Designing a minibinder for a Nocardioides FliJ family protein

A lone histidine stands out in this site, a helical surface otherwise made up mostly of arginines, glutamates and small or aliphatic residues. The target was a flagellar FliJ family protein from an unclassified Nocardioides, possibly just one domain of it. All structures and binding effects here are a model's predictions, presumably sensible but not measured.

Target sequence: MSVRVDLDPGLRAVERVRGVEESATLLELQHALSEQSAREARLAQLQAQLRAASSLESEILGAGTPGALLTLRMSLSQLNDSLVIAREEIAEATEVTSAARTRWEGAKTRLSAVEQLLARRAAERRLARERKLAKEADDLAGQTWLRARTAHDSTPHHNAQEGTR

Starting binder: SKFERLMKQFEKFQEEAEEEFEEFLESDDDGDDEEVKELFKEDMEELNKARLKVYKIMKEELKKEKKKEKKKKKKKKK

Computed backbone of the complex, before any changes:
Amino acid sequence: MSVRVDLDPGLRAVERVRGVEESATLLELQHALSEQSAREARLAQLQAQLRAASSLESEILGAGTPGALLTLRMSLSQLNDSLVIAREEIAEATEVTSAARTRWEGAKTRLSAVEQLLARRAAERRLARERKLAKEADDLAGQTWLRARTAHDSTPHHNAQEGTR
Amino acid sequence: SKFERLMKQFEKFQEEAEEEFEEFLESDDDGDDEEVKELFKEDMEELNKARLKVYKIMKEELKKEKKKEKKKKKKKKK
Repeated sequence: MSVRVDLDPGLRAVERVRGVEESATLLELQHALSEQSAREARLAQLQAQLRAASSLESEILGAGTPGALLTLRMSLSQLNDSLVIAREEIAEATEVTSAARTRWEGAKTRLSAVEQLLARRAAERRLARERKLAKEADDLAGQTWLRARTAHDSTPHHNAQEGTR
Repeated sequence: SKFERLMKQFEKFQEEAEEEFEEFLESDDDGDDEEVKELFKEDMEELNKARLKVYKIMKEELKKEKKKEKKKKKKKKK
């Protein structure tokens, strides 16, 4: 017999690997959430810039030069293009987050499954040990009873204490 | 970094799990062991996929940190 004292060593190795996988997928999800949040902040920044530029356009329409209006229109067009890209990036980051969450939930479920299997096998071993100890106690009690009975029966005249008579 | 530390931790745990499983294979060859051998193989494949994703994340974060440090140095010289 090897020097291994742990029970279910193969399943414990599986549990350990699934635990590392759960940690890795959680890190992936945390990173995806951070990237999504950064994209949302970028969109908010662009929206604020567009509001400021739109307010400036209203002021220039009344008193601005043709060159200033053209420059501002180009800036507004660039901001709108950037907004389309930013919205697309948020949609992509949201899909990445959803996939990472599904992977983490799967890894967590697989880890929980092996943890429960190990717990059930440990509980079954404890119950089997309790039944074995109970059987050994019953066998010992029966042997003690049988010895007392055999000693009484094998010397009936000595023990024929009818003398109880 | 946090990611670098986690990657080293994953590598260490993966090595320990492989050693533990090799000890298991040497000590027992019964029927449940065949089912467990397949589980371990499949789980190691999934762990490797997850580890590669974490490695890619670490490379991206290190690239961002280098870019951020270059911008900081440019600002400081101005």

The 78-residue binder laid two helices against the target. A script chose the changes, and each step was built on and compared with the running best, initially the starting design.

Step 1. The binder received methionine in place of Glu20, on its first helix, and phenylalanine in place of Ala50, on its second. Glu20 had formed a salt bridge with target Arg16, while Ala50 had grazed target Glu21, Ala24 and Thr25. The pair was predicted to bind worse and was dropped. The model could not place this binder with confidence. Lost charge pairing or a ring crowding the alanine's space could have been responsible.

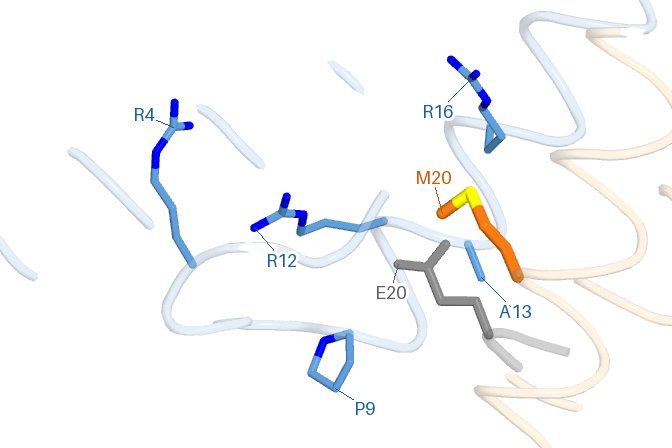
Methionine in place of binder Glu20 near target Arg12, Ala13 and Arg16, with the old side chain gray, the new one orange and target residues blue. Here and below, any dashes link polar atoms that lie close in one sampled model; the text follows the consensus of the predictions, so the two can differ.

Step 2. Isoleucine went in place of Leu6, a first-helix binder residue that rested on target Leu27. Predicted affinity held about level, and leucine stayed. Isoleucine reached Leu27 too, although binder Phe3 lost its contact there. Either aliphatic shape seemed adequate for this hydrophobic spot.

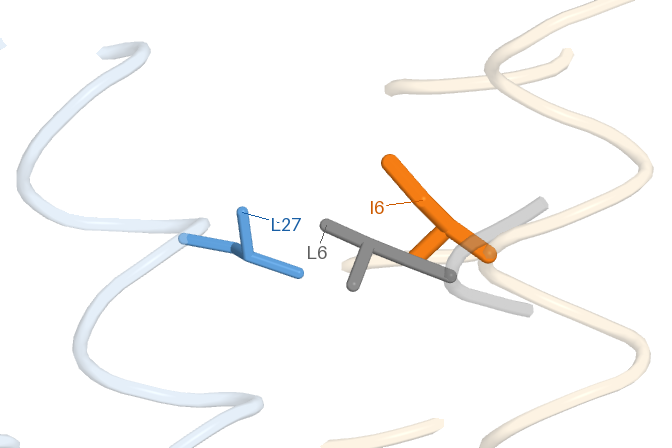
Isoleucine in place of binder Leu6, with target Leu27.

Step 3. The change was glycine in place of Ala50, the binder residue lying lightly against target Glu21, Ala24 and Thr25. It was expected to hurt and was not kept. Glycine made no lasting contact, and binder Leu47 lost touch with target Glu21. The alanine's methyl group may have filled a small gap, and glycine's flexibility probably made the helix less stable.

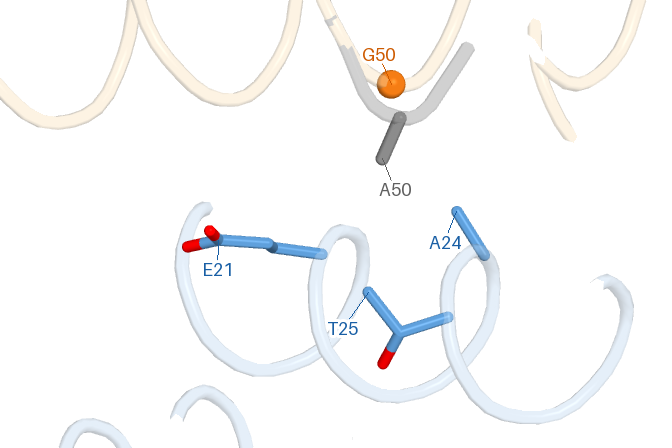
Glycine in place of binder Ala50, with target Glu21, Ala24 and Thr25.

Step 4. The binder's first helix took histidine in place of Phe21, whose ring had covered target Gly10 and Ala13. The design ranked about the same, leaving the running best unchanged. Histidine found no steady partner, and the pose shifted. Binder Phe10 left target Val20 and Ala24, while binder Asp32 gained a hydrogen bond to the backbone of target Gly10. The new contacts may have offset the losses.

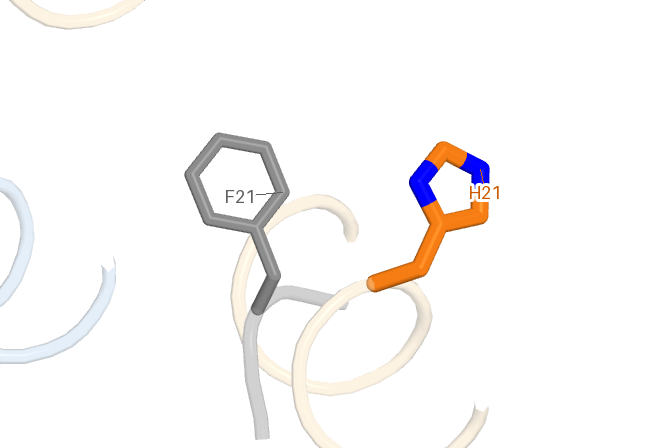
Histidine in place of binder Phe21, with the old binder overlaid on the new pose and no target residue near enough to draw.

Step 5. This step combined aspartate in place of Leu6 with glutamine in place of Asp43. Binder Leu6 had touched target Leu27, and Asp43, on the second helix, had lain against target Arg18 and formed salt bridges with it and Arg110. By the model, the variant was far less likely to bind, and it was discarded. No reliable pose emerged. A carboxylate is a poor partner for a leucine, which made Asp6 a plausible cause, but the glutamine's share could not be separated.

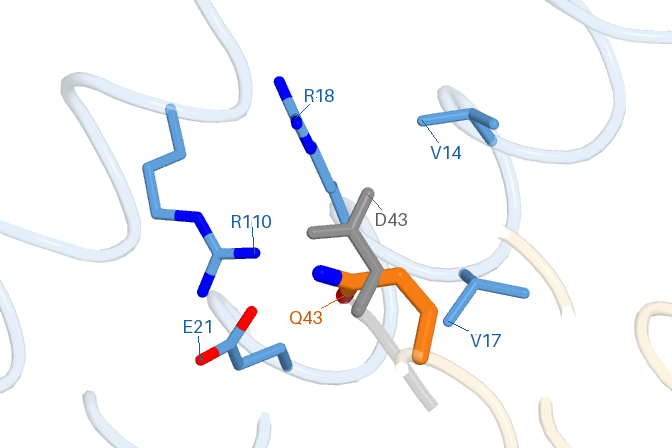
Glutamine in place of binder Asp43, with target Val14, Val17, Arg18, Glu21 and Arg110.

Step 6. Arginine was tried in place of Lys53, a second-helix binder residue that leaned on target Glu28 and Arg103, close to the latter's positive charge. Predicted affinity increased, and this became the running best. Arginine kept both contacts and added a salt bridge with Glu28, which binder Val54 now touched as well. The longer reach and broad guanidinium group probably suited the glutamate. The gain came despite the continued nearness of Arg103 and the loss, in this model, of the bridge from binder Glu16 to target Arg16.

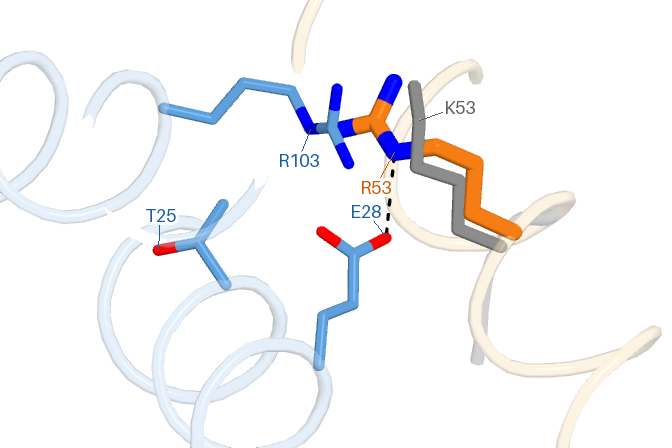
Arginine in place of binder Lys53, with target Thr25, Glu28 and Arg103.

Step 7. At the binder's amino terminus, asparagine went in place of Ser1, a loop residue with no regular target contact. The ranking was essentially unchanged, so serine remained. Asparagine also stayed clear of the target, as might be expected outside the interface.

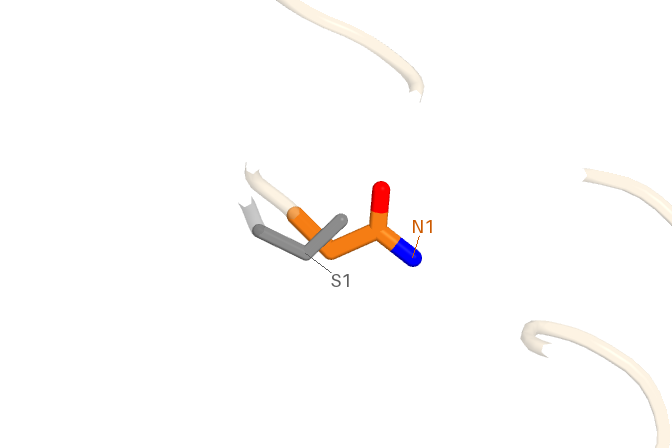
Asparagine in place of binder Ser1, with no target residue near enough to draw.

Step 8. Farther along the binder's second helix came arginine in place of Lys64, the salt-bridge partner of target Glu35. The change was expected neither to help nor to hurt, and was set aside. Arginine formed the same bridge, while binder Glu61 stopped packing against target His31. Unlike Lys53, this lysine was already paired, so arginine presumably had little to add.

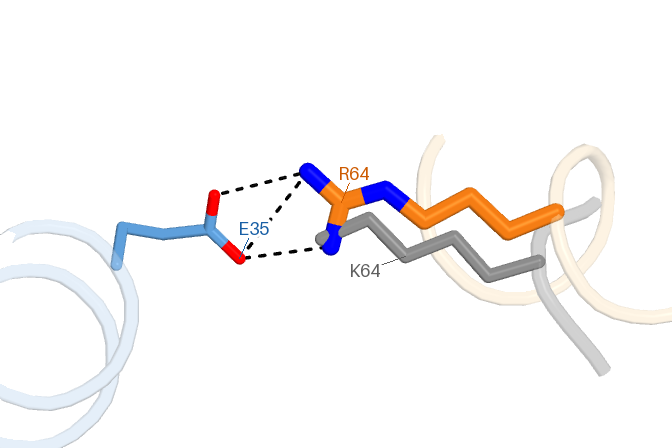
Arginine in place of binder Lys64, with target Glu35.

Step 9. The binder took arginine in place of Met44, which sat against target Val17 from the second helix. It was predicted to bind about as well, and methionine was retained. Arginine only brushed the valine. Close hydrophobic packing from this position apparently mattered little, and the charged tip could probably reach solvent.

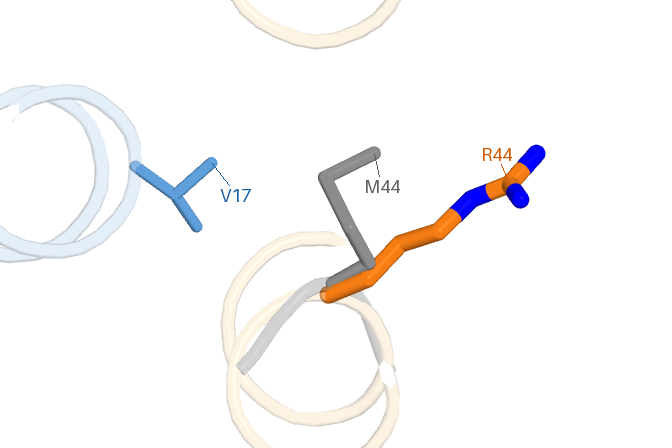
Arginine in place of binder Met44, with target Val17.

Step 10. Alanine went in place of Asp43, the binder residue that lay against target Arg18 and paired with its charge. This design was predicted to bind better and became the running best. Although the salt bridge was gone, alanine packed against both Val17 and Arg18 of the target. Binder Leu39 now met target Val14, and binder Glu46 met target Glu21. A small, nonpolar, helix-favoring residue probably sat more comfortably beside the valines than a carboxylate that had to shed water.

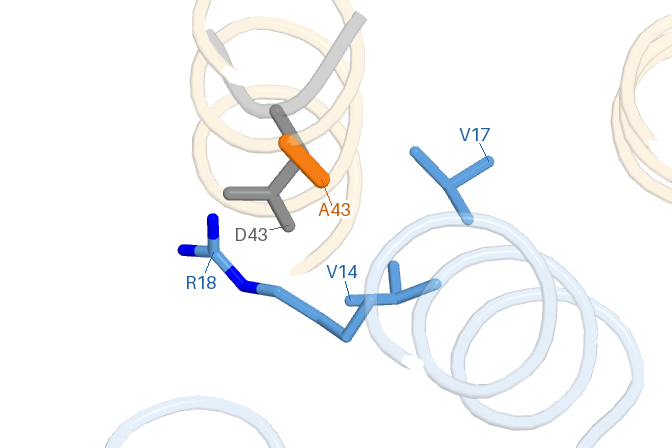
Alanine in place of binder Asp43, with target Val14, Val17 and Arg18.

Step 11. The change was methionine in place of Phe40, a second-helix binder residue covering target Ala13, Val14 and Val17. Predicted affinity hardly moved, and the running best stood. Methionine covered the same patch, suggesting that hydrophobic bulk mattered more than an aromatic ring. Elsewhere, binder Phe10 lost target Val20 and Ser23, while binder Lys2 gained a salt bridge with target Glu35.

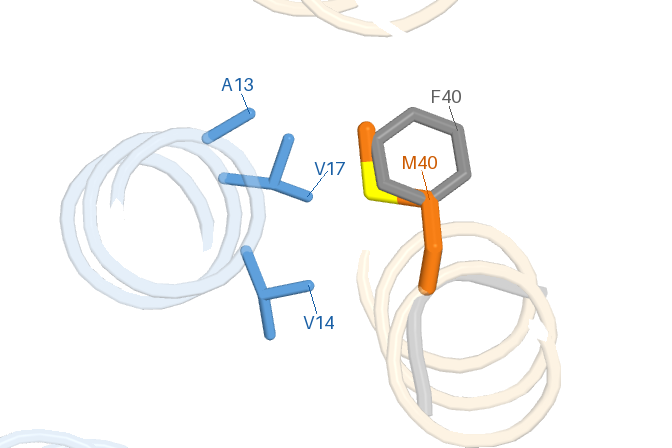
Methionine in place of binder Phe40, with target Ala13, Val14 and Val17.

Step 12. Proline was put in place of Met44, the binder's mid-helix neighbor of target Val17. The design ranked far worse and was abandoned. Its pose could not be predicted with any confidence. Since arginine had been tolerated here with little contact, the likely trouble was the backbone: proline cannot donate a helical hydrogen bond and tends to kink a helix.

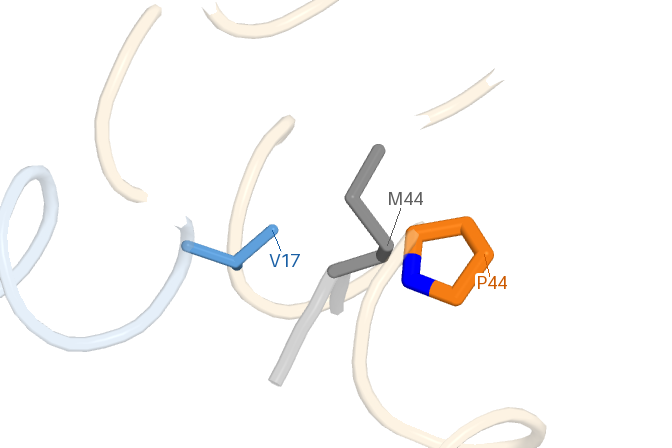
Proline in place of binder Met44, with target Val17.

Step 13. The binder received leucine in place of Glu20, which had bridged to target Arg16, and leucine in place of Ala43, which had touched target Val17 and Arg18. Predicted affinity decreased sharply, and neither was carried forward. Leu20 only skimmed target Ala13. Leu43 kept the alanine's contacts and reached target Val14, but binder Phe21 came away from target Gly10 and Ala13. The bulkier Leu43 may have wedged the helices off the surface, or the lost bridge may have been costly. As in step 1, the effect of replacing Glu20 was not isolated.

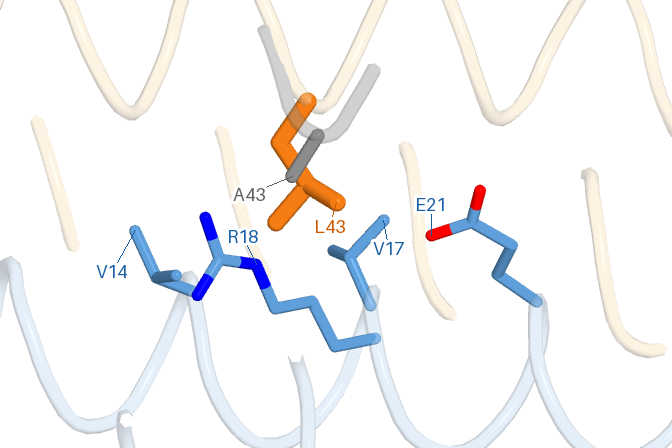
Leucine in place of binder Ala43, with target Val14, Val17, Arg18 and Glu21.

Step 14. Lysine in place of Glu16 reversed the charge of a first-helix binder residue that formed a salt bridge with target Arg16. By the model, binding was about as likely as before, so glutamate stayed. Lysine lay along Arg16 despite their like charges. The bridge was perhaps too exposed to be worth much, and binder Glu20 was still available nearby.

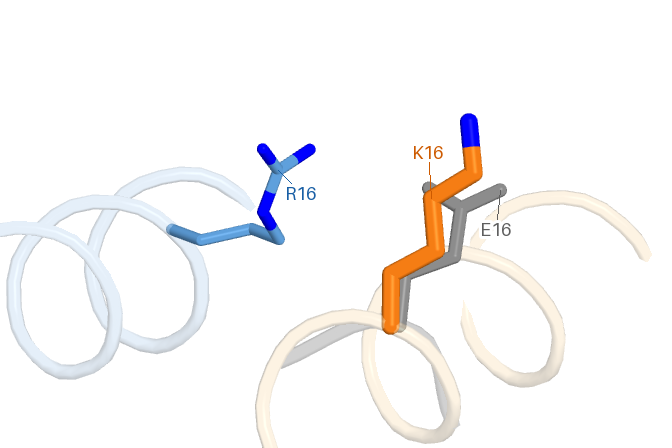
Lysine in place of binder Glu16, with target Arg16.

Step 15. The binder's second helix took tyrosine in place of Glu61 and arginine in place of Lys64. Glu61 had packed against and hydrogen-bonded to target His31, near the like charge of target Glu35, which was Lys64's partner. The pair ranked level with the running best and was not adopted. Tyrosine made no consistent contact, while arginine kept the Glu35 bridge and came near target Arg39. Arg64 alone had also been neutral, so the hydrogen bond to His31 seemed dispensable, or its loss was offset by relief of the repulsion from Glu35.

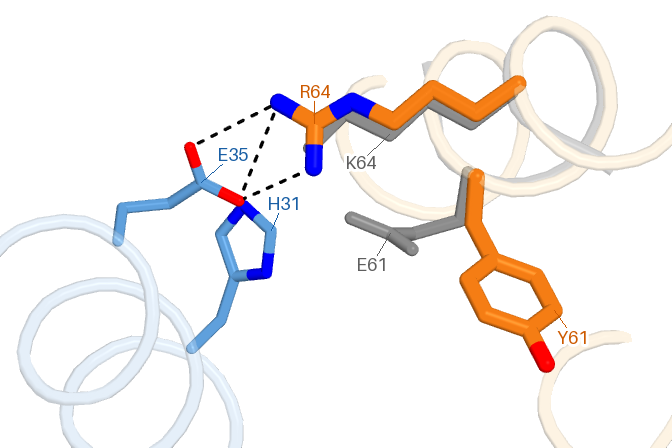
Tyrosine in place of binder Glu61 and arginine in place of binder Lys64, with target His31 and Glu35.

Step 16. Tyrosine went in place of Phe24, the first-helix binder ring resting on target Pro9 and Gly10. No real difference in affinity was predicted, and phenylalanine remained. Tyrosine rested on the same residues, with some reshuffling of contacts along the helix. The ring probably did the work, while the hydroxyl was merely accommodated.

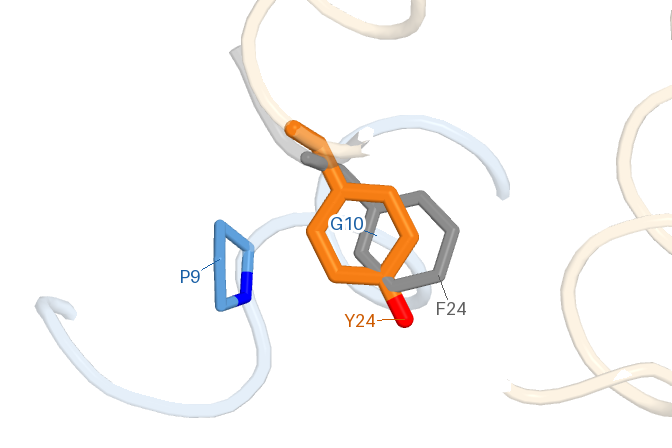
Tyrosine in place of binder Phe24, with target Pro9 and Gly10.

Step 17. The change was valine in place of Leu39, which touched target Val14 from the binder's second helix. The variant was predicted to bind much as before and was not taken up. Valine still reached Val14, although binder Ala43 lost its contact with target Arg18. A shorter aliphatic side chain appeared sufficient.

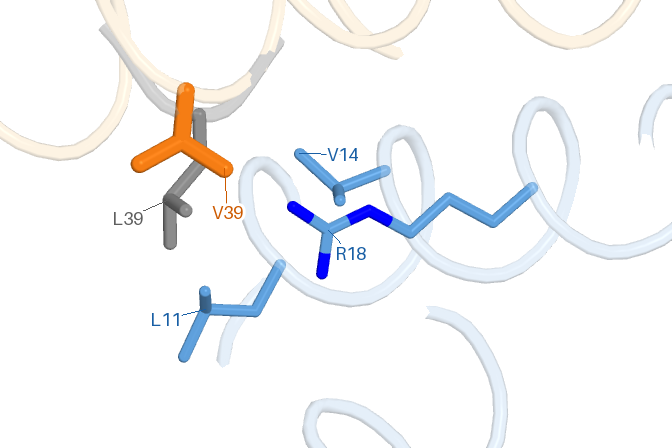
Valine in place of binder Leu39, with target Leu11, Val14 and Arg18.

Step 18. This step paired glutamine in place of Phe13 with aspartate in place of Glu46. Binder Phe13 had packed on target Val20 from the first helix, and Glu46, on the second, had pressed against the like-charged target Glu21. The pair was expected to help, and both changes were kept. Glutamine preserved the Val20 contact. Aspartate remained near Glu21 but no longer packed against it, and it formed salt bridges with target Arg18 and Arg110. The shorter acid seemed well placed to engage the arginines that Asp43 had once served, though neither change was tested alone.

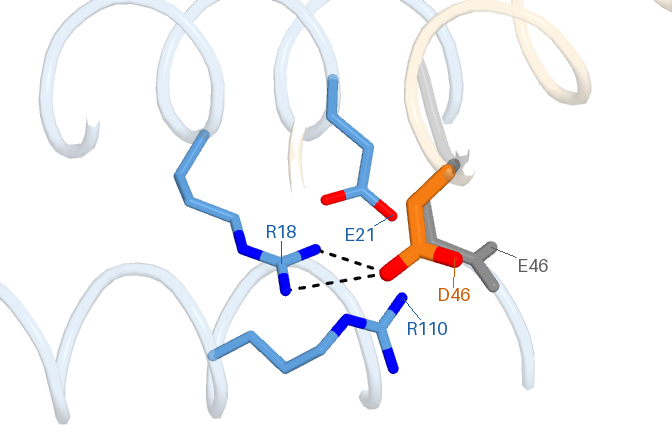
Aspartate in place of binder Glu46, with target Arg18, Glu21 and Arg110.

The design from step 18 was the best overall, carrying Gln13, Ala43, Asp46 and Arg53. It ranked far better than the start, and its interface was predicted with confidence.

Final binder: SKFERLMKQFEKQQEEAEEEFEEFLESDDDGDDEEVKELFKEAMEDLNKARLRVYKIMKEELKKEKKKEKKKKKKKKK

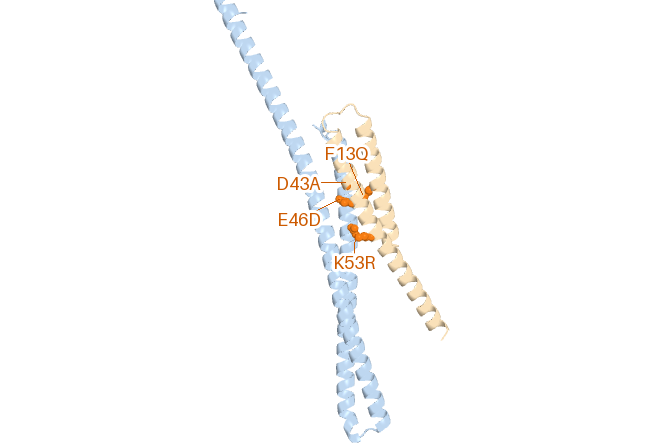
The final complex, with the target pale blue, the binder pale orange and the side chains that differ from the start as orange spheres.

For this target, the predictions favored two intact helices covering a hydrophobic strip from target Pro9 to Leu27. Binder Phe3, Leu6 and Phe10 gathered around target Leu27, Phe21 and Phe24 covered the Gly10 end, and Leu39, Phe40 and Leu47 lay along the target's valines. Similar hydrophobic residues served equally well at binder positions 6, 24, 39 and 40. Alanine was preferred to aspartate at binder position 43 and to glycine at position 50.

Beside the strip, the model favored arginine at binder position 53, facing target Glu28. It also favored aspartate at position 46, facing target Arg18 and Arg110, at least in company with Gln13. Either lysine or arginine at position 64 suited target Glu35, while the polar contacts of binder Glu16 and Glu61 appeared optional.

The clearest things to avoid were proline at binder position 44 and glycine at position 50. The predictions also argued against an acid at position 6, bulky residues at 43 or 50, and hydrophobic replacements for Glu20, though each of these warnings rested on paired changes.